# Reshaping a minibinder for the ferric uptake regulation protein

The target is the ferric uptake regulation protein from Bacteroidota.

Target sequence: MGKRNTKSKQLVLDILESEPCALCHEEFQNRLQENVDRATIYRILNSFCEDGIIHRIISDEGKQYFALCKPCDGKDHNHFHFRCLKCKKVKCMTEEINVNLPGDYQIAGVNAFVSGYCPNCKEKEK

Starting binder: HRYLRELFLLELQEILEGVDVDDFDDESELKLAHKFYDVAEKYAEIYKKNGFSPLEIGNAPITAQKMLDEFLEFVKQ

Co-folded model of the target and the binder:
């Protein structure tokens, strides 16, 4: 129904569409603090995940991030996510990952989580 | 580790037992959700400090969400 926090849902969606990176709960809370209640933000994000609008990413530290499901033609199995160890941003990458397995294993899909330093942080990394 | 998982679930159950189902409105639902997510965040941090896997840490809020949704379905039938 439109009365089910339609304004709040649009505010959350606007943030997701404006940011190229996957976002954690705190980022939504900081930007919507007085406009959308924290528990409502949790509920909206969960609803968007259930509806297939966004997907949930659990980082190598256990933190949840959310990103729009991109309209990718037939590339639904080749997602990997990159977390920058300096700025802590998580990005959904569309590049292919080649996985080599011994023997006769048959790969049906690849979901990989990679960490390192993003281009902005690499030049400043010591 | 089994003890910490049991404590997590027990805290959530105790919150549900304190709910007045005969006088349950949108404000009550919001307050309940706040309590659930507060407990989930607390135990995600406890799990992290006690060496739980990233998957288990990240699943704590999902567990709380599932219990909450099951309760809300029960109340609204």

All structures and outcomes here are computed predictions, and none has been tested by experiment.

## 1. E17S and Y37V

The binder's Glu17, in helix 1, makes no lasting contact with the target, while Tyr37 in helix 2 rests against target Ala39, Tyr42 and Arg43. With E17S and Y37V in place, predicted binding is stronger than for the starting binder, and this mutant becomes the working design.

Val37 still meets target Ala39 and Tyr42 but no longer reaches Arg43. Binder Leu30 loses its contact with target Asp37, and binder Gln65 its hydrogen bond to target Asn46. A compact valine may fit better, although the contacts alone do not explain the gain.

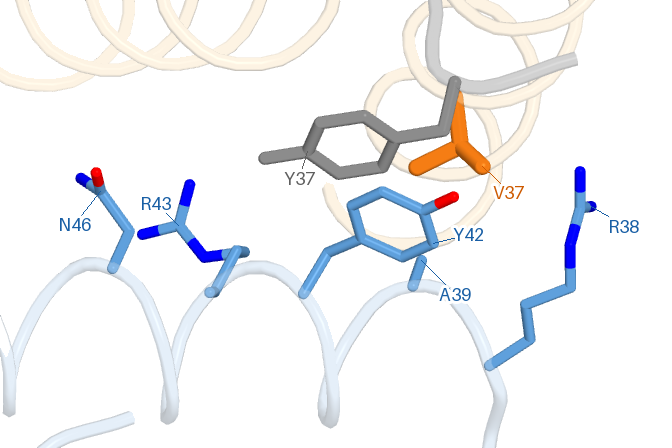
Y37V beside target Ala39, Tyr42 and Arg43, with the old side chain in gray, the new one in orange and target residues in blue. Dashes in these pictures mark polar contacts in a single prediction; some don't hold up in repeat predictions, and the text doesn't count them.

## 2. P54D and L68Y

In binder helix 3, Pro54 lies against target Asp60, and Leu68 grazes target Arg43. The mutant carrying P54D and L68Y is predicted to fall far short of the working design.

No reliable bound arrangement emerges. An aspartate beside target Asp60 could be repelled, but the bulkier tyrosine may also contribute.

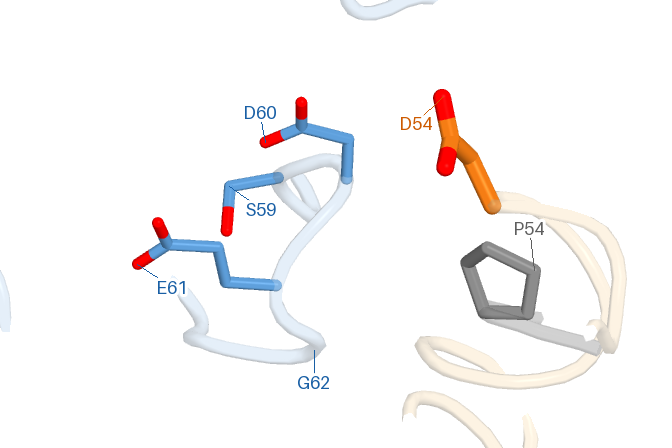
P54D near target Ser59, Asp60, Glu61 and Gly62.

## 3. V37E

V37E puts an acid in place of binder Val37, which sits against target Ala39 and Tyr42. Our model estimates that this replacement greatly diminishes binding, so valine stays.

The binder can no longer be placed with confidence. Pressing a carboxylate against a methyl group and an aromatic ring probably strips away its water with little in return.

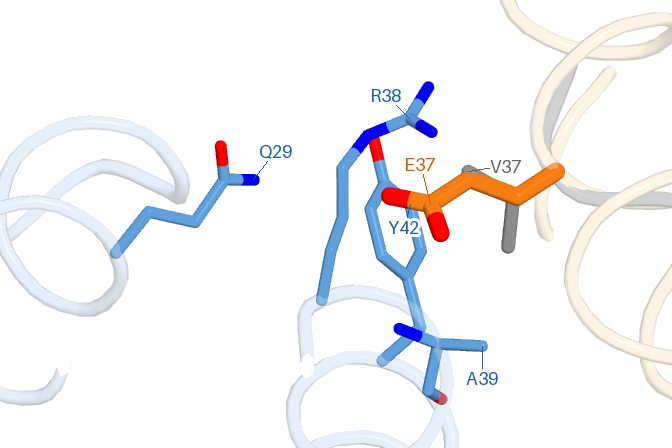
V37E overlaid on the earlier pose, near target Arg38, Ala39 and Tyr42.

## 4. D38Q and I57S

Binder Asp38 forms a salt bridge with target Arg38, and binder Ile57 leans on Gly62 in a target loop. Swapped into the working design, D38Q and I57S are predicted to impair binding severely.

The model finds no convincing complex. One replacement removes a charge pair and the other shrinks a nonpolar contact, so either could be responsible.

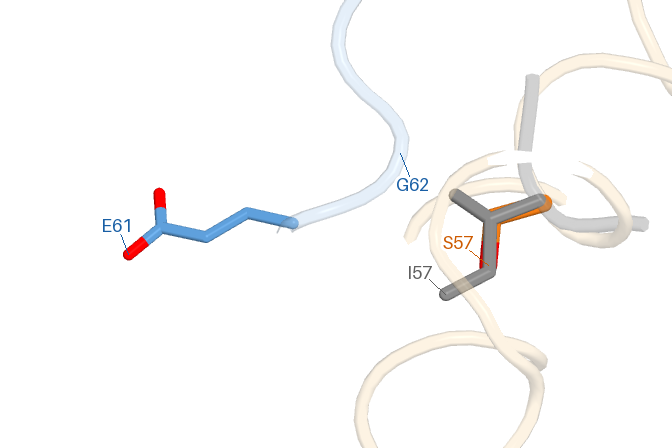
I57S overlaid on the earlier pose, beside target Glu61 and Gly62.

## 5. E29A, D38F and K48Y

Along binder helix 2, Glu29 brushes target Arg43, Asp38 pairs with target Arg38, and Lys48 just reaches target Glu61. With E29A, D38F and K48Y in place, computed binding is far weaker than for the working design.

The binder's placement becomes uncertain. This mutant and the previous one both give up binder Asp38, which suggests that its salt bridge matters, though neither tests it alone.

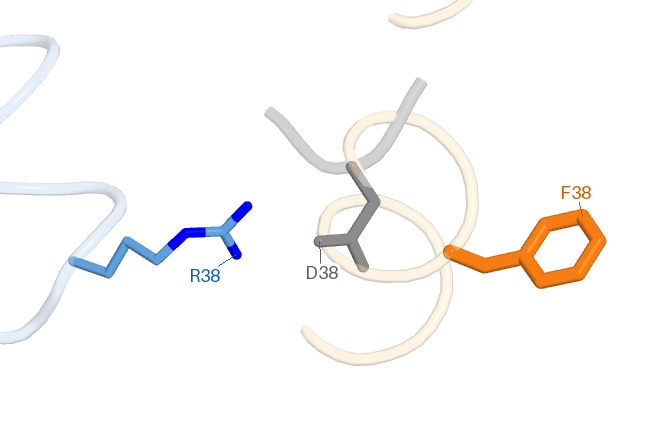
D38F overlaid on the earlier pose, next to target Arg38.

## 6. Q65V

Binder Gln65, in helix 3, makes only glancing contact with Tyr42, Arg43 and Asn46 on a target helix. Set against the working design, the Q65V mutant is predicted to outperform it, and the replacement is kept.

Val65 nestles against target Arg43 and Asn46. Binder Leu30 regains target Asp37, binder Glu41 and Pro61 settle against target Tyr42, and binder Asp69 is no longer close to the like charge of target Glu50. A short nonpolar side chain seems to let the helices seat more snugly.

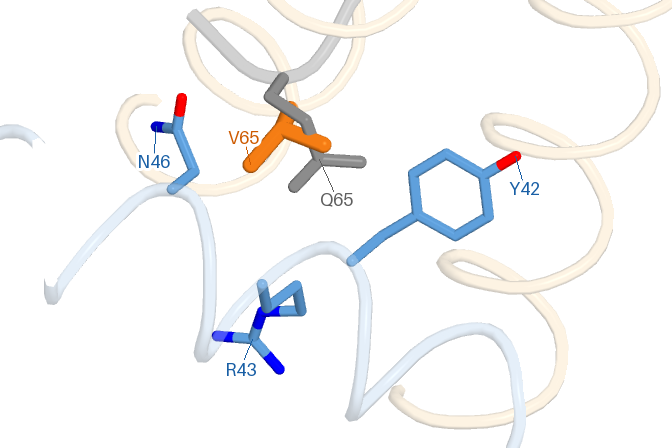
Q65V facing target Tyr42, Arg43 and Asn46.

## 7. L68W

Binder Leu68 now rests on target Arg43, and L68W puts a much larger ring system there. The model estimates a steep drop in binding, so leucine remains.

Trp68 touches target Ala39 as well as Arg43, and binder Val37 gains target Arg38, but binder Val65 loses its hold on target Arg43. The indole may crowd this arginine and disturb the fit around it.

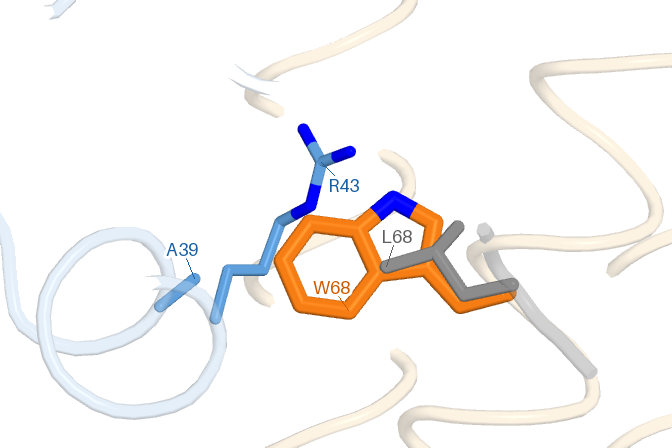
L68W beside target Ala39 and Arg43.

## 8. S28A and P61T

Binder Ser28 has no consistent partner on the target, while Pro61 in helix 3 lies against target Tyr42. Introduced into the working design, S28A and P61T leave predicted binding about the same, and the pair is not adopted.

Thr61 keeps the contact with target Tyr42 and adds a hydrogen bond to target Gln64. That bond may do little more than replace those the two groups would make with water.

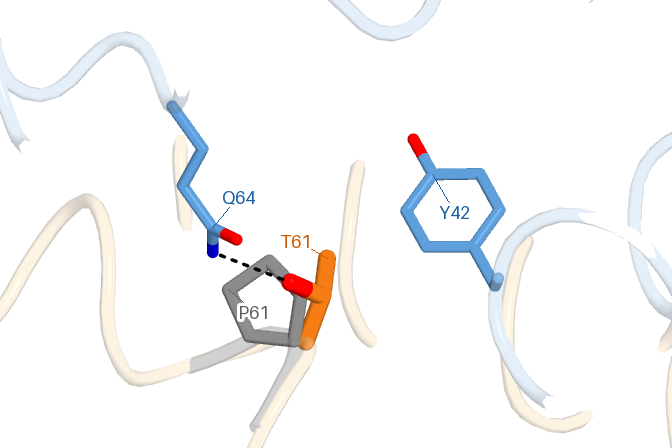
P61T with target Tyr42 and Gln64.

## 9. E29D and A33I

Binder Glu29 now forms a salt bridge with target Arg43, and binder Ala33 lightly touches target Ala39 and Arg43. With E29D and A33I in place, modelled binding is much weaker than for the working design.

Asp29 keeps the bridge and Ile33 presses on both target residues. However, binder Leu30 and Leu68 lose their packing, and binder His34 loses its hydrogen bond to target Asp37. Added bulk may wedge the surfaces apart, or the shorter acid may pull them out of alignment.

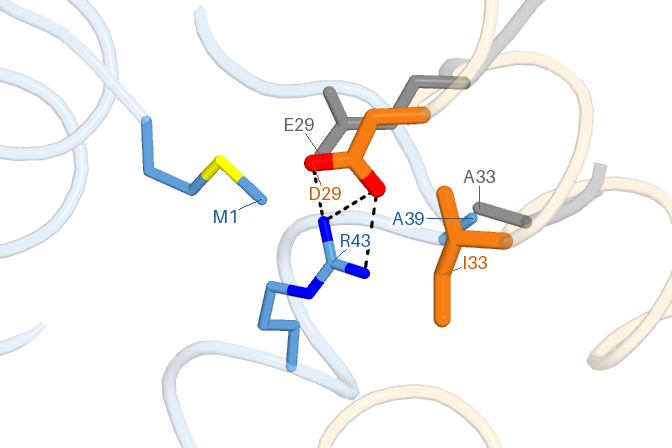
A33I and E29D near target Ala39 and Arg43.

## 10. E41Q and G58Y

Binder Glu41 makes a salt bridge with target Arg38 and both touches and hydrogen-bonds to target Tyr42. The backbone of binder Gly58 bonds to target Gln64. Together, E41Q and G58Y are predicted to underperform the working design by a wide margin.

There is no trustworthy complex to inspect. Losing the charge at position 41 is a plausible cause, but this mutant cannot separate that from the added tyrosine.

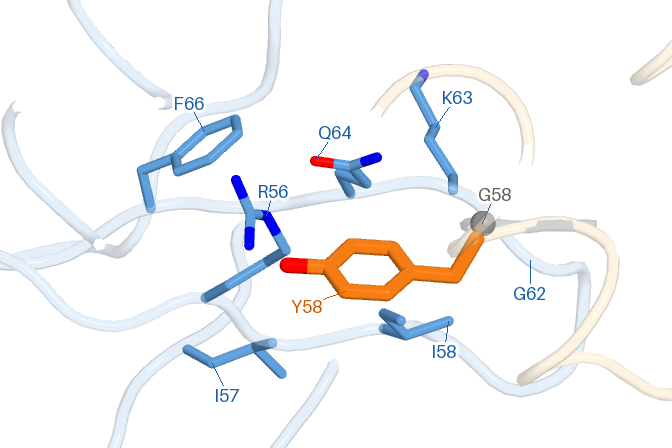
G58Y overlaid on the earlier pose, among target Arg56, Ile58, Gly62 and Gln64.

## 11. L55K, G58N and D69Y

In binder helix 3, Leu55 skims target Ile58, Gly58 bonds through its backbone to target Gln64, and Asp69 pairs with target Arg43. Our model estimates that L55K, G58N and D69Y sharply reduce binding.

The binder finds no dependable position. The cost could come from the lost salt bridge, from polar groups arriving near the nonpolar target Ile58, or from both.

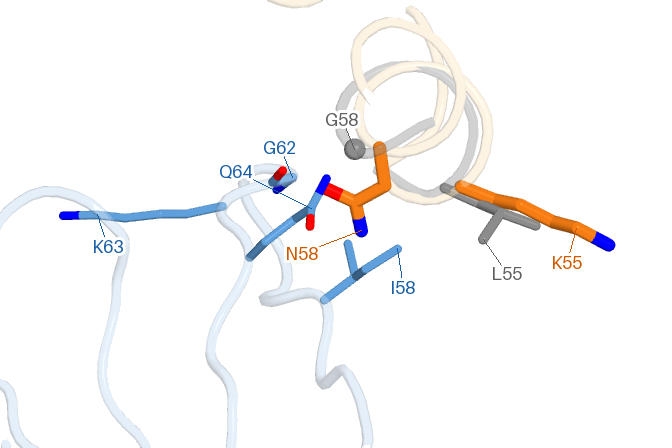
G58N and L55K overlaid on the earlier pose, near target Ile58, Gly62 and Gln64.

## 12. V37W

V37W places the largest side chain where binder Val37 meets target Ala39 and Tyr42. Swapped into the working design, it is expected to weaken binding drastically.

No clear binding mode is predicted. The starting tyrosine was accommodated here, so the site can take a ring, but the broader indole probably exceeds the available room.

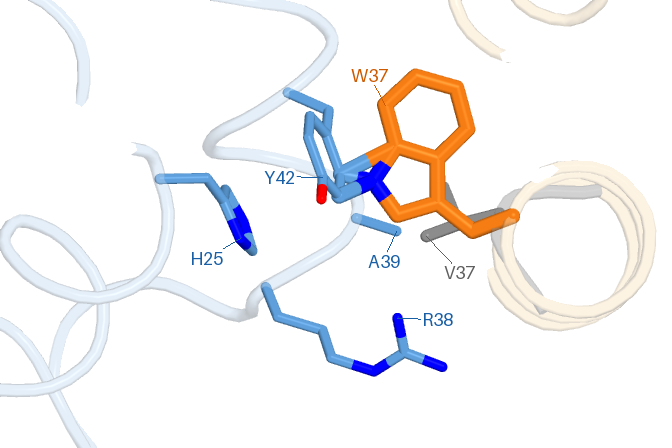
V37W near target His25, Arg38, Ala39 and Tyr42.

## 13. G58A, P61T and L72V

In binder helix 3, Gly58 has its backbone bond to target Gln64, Pro61 rests on target Tyr42, and Leu72 hardly reaches target Arg43. With G58A, P61T and L72V in place, predicted binding is stronger, and all three join the working design.

Ala58 keeps the backbone bond and adds packing against target Ile58 and Gln64. Thr61 stays on target Tyr42 and hydrogen-bonds to Gln64, while Val72 remains peripheral. Target Arg4 gains a salt bridge with binder Asp26 but also comes near binder Lys76. Since P61T brought no gain alongside S28A, the new methyl at position 58 is an appealing explanation, though it is not isolated.

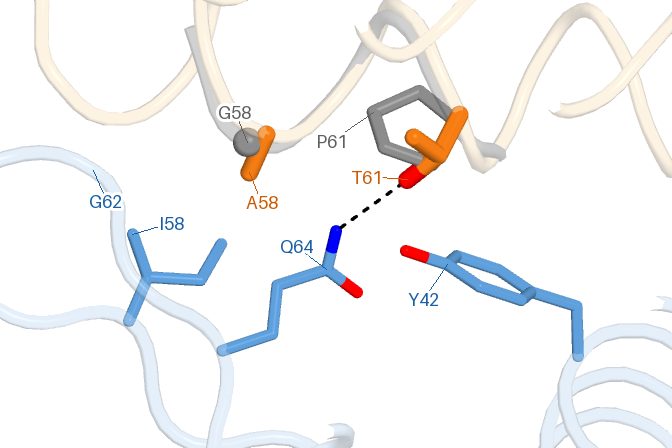
G58A and P61T with target Tyr42, Ile58, Gly62 and Gln64.

## 14. E41Q

Binder Glu41 links to target Arg38 by a salt bridge and to target Tyr42 by a hydrogen bond. E41Q keeps its size and removes its charge. In the predictions, this mutant trails far behind the working design.

The complex is no longer well defined. Because glutamine can still form hydrogen bonds, the negative charge appears to be what counts. This replacement alone could also account for mutant 10.

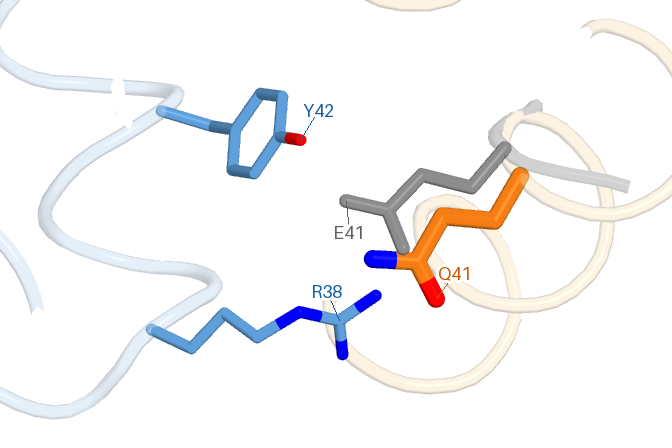
E41Q overlaid on the earlier pose, beside target Arg38 and Tyr42.

## 15. K76R

Binder Lys76, at the end of helix 3, lies near the likewise positive target Arg4. The model estimates that K76R makes essentially no difference to binding, and lysine is retained.

Arg76 stays close to target Arg4, so any repulsion presumably persists.

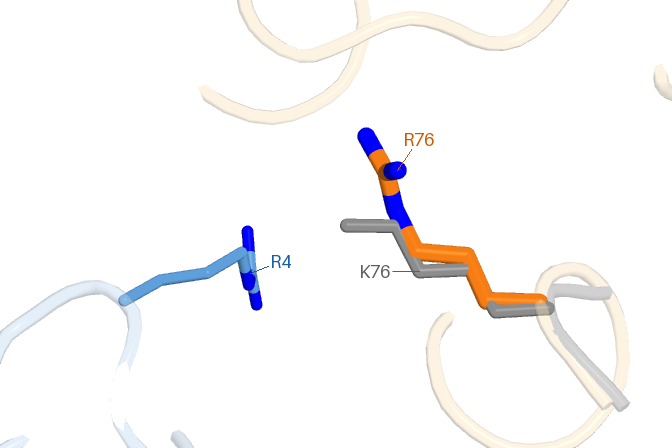
K76R next to target Arg4.

## 16. V37Y, A44S and A58G

Binder Val37 contacts target Ala39 and Tyr42, binder Ala58 contacts target Ile58 and Gln64, and binder Ala44 has no regular target contact. Brought into the working design, A44S and the reversions V37Y and A58G greatly impair predicted binding.

Tyr37 reaches target Arg43 again, while binder Val65 loses it. Gly58 trades its packing for a backbone bond to target Gly62, and Ser44 stays out of contact. The loss is consistent with valine and alanine having contributed to the earlier gains, although their shares are unknown.

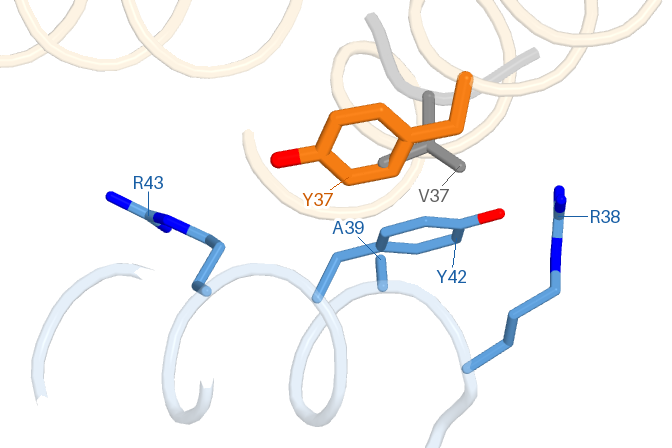
V37Y among target Arg38, Ala39, Tyr42 and Arg43.

## 17. E29R

E29R reverses the charge of binder Glu29, a salt-bridge partner of target Arg43. With it in place, computed binding is far weaker than for the working design.

The model cannot settle on a bound structure. An attraction has probably become a repulsion between arginines.

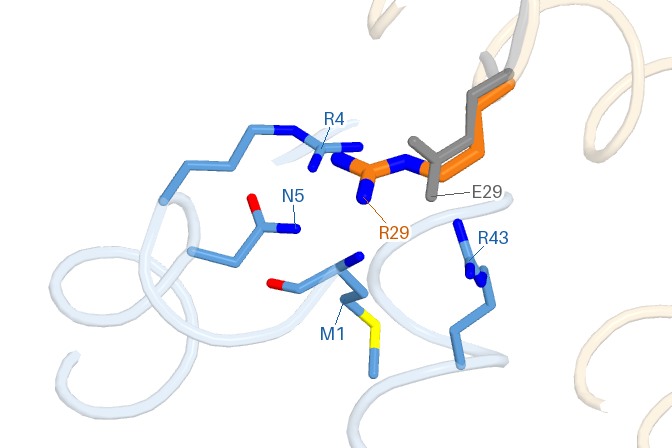
E29R overlaid on the earlier pose, near target Arg4, Asn5 and Arg43.

## 18. L30F, A58Y and K66H

Binder Leu30 rests on target Asp37, binder Ala58 meets target Ile58 and Gln64, and binder Lys66 grazes target Asn46 and Glu50. The combination of L30F, A58Y and K66H is predicted to underperform the working design and is set aside.

Phe30 still touches target Asp37, and His66 hydrogen-bonds to target Glu50. Tyr58 spreads across target Arg56, Ile58 and Gln64 but loses the backbone bond to Gln64. A ring can evidently fit here in the model, though that lost bond may explain part of the decline.

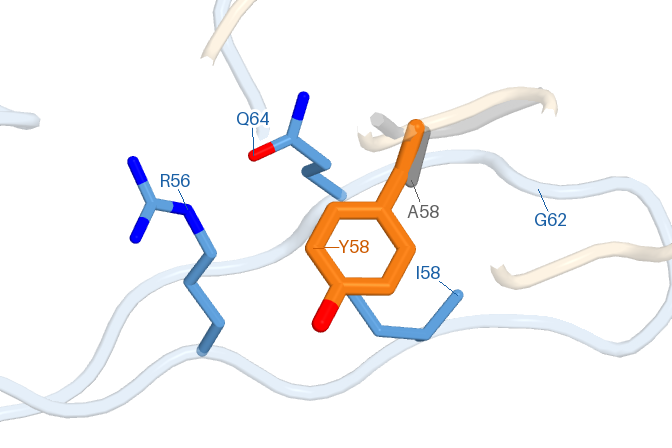
A58Y against target Arg56, Ile58, Gly62 and Gln64.

## What this target wants from a binder

The best design is mutant 13, which carries E17S, Y37V, G58A, P61T, Q65V and L72V. It is predicted to bind far better than the starting binder, with a confidently modelled interface.

Final sequence: HRYLRELFLLELQEILSGVDVDDFDDESELKLAHKFVDVAEKYAEIYKKNGFSPLEIANATITAVKMLDEFVEFVKQ

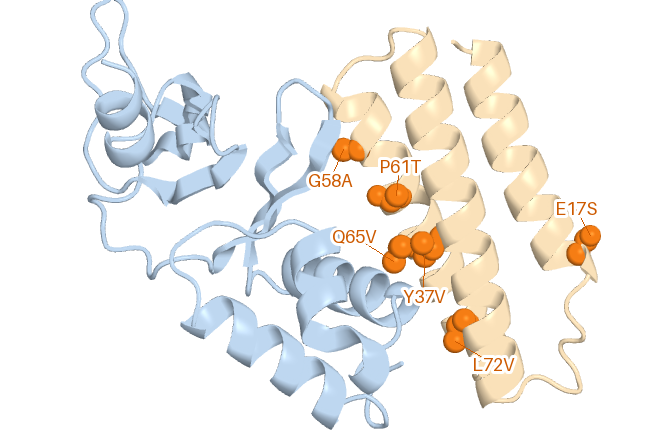
The final complex, with the target in pale blue, the binder in pale orange and side chains that differ from the start as orange spheres.

The predictions favor acids facing the arginines of the target helix: binder Asp38 and Glu41 for target Arg38, and binder Glu29 and Asp69 for target Arg43. The evidence is most direct at positions 41 and 29, each of which was changed alone. At the edge, binder Asp26 pairs with target Arg4.

Between these charges, they favor modest nonpolar side chains. Binder Val37 sits on target Ala39 and Tyr42, Val65 on target Arg43 and Asn46, and Leu68 on target Arg43. Alanine appears to suit binder position 58, where it touches target Ile58 while preserving the backbone bond to target Gln64, and either proline or threonine serves at 61. Binder Leu30 and His34 cover target Asp37, while binder Pro54, Ile57 and Ile62 meet target Asp60, Gly62 and Arg56, respectively.

The predictions argue against neutralizing binder Glu41, reversing the charge at 29, placing an acid at 37, or putting tryptophan at 37 or 68. A larger side chain often makes new contacts at the expense of its neighbors, and the modelled interface does best with compact packing flanked by complementary charges.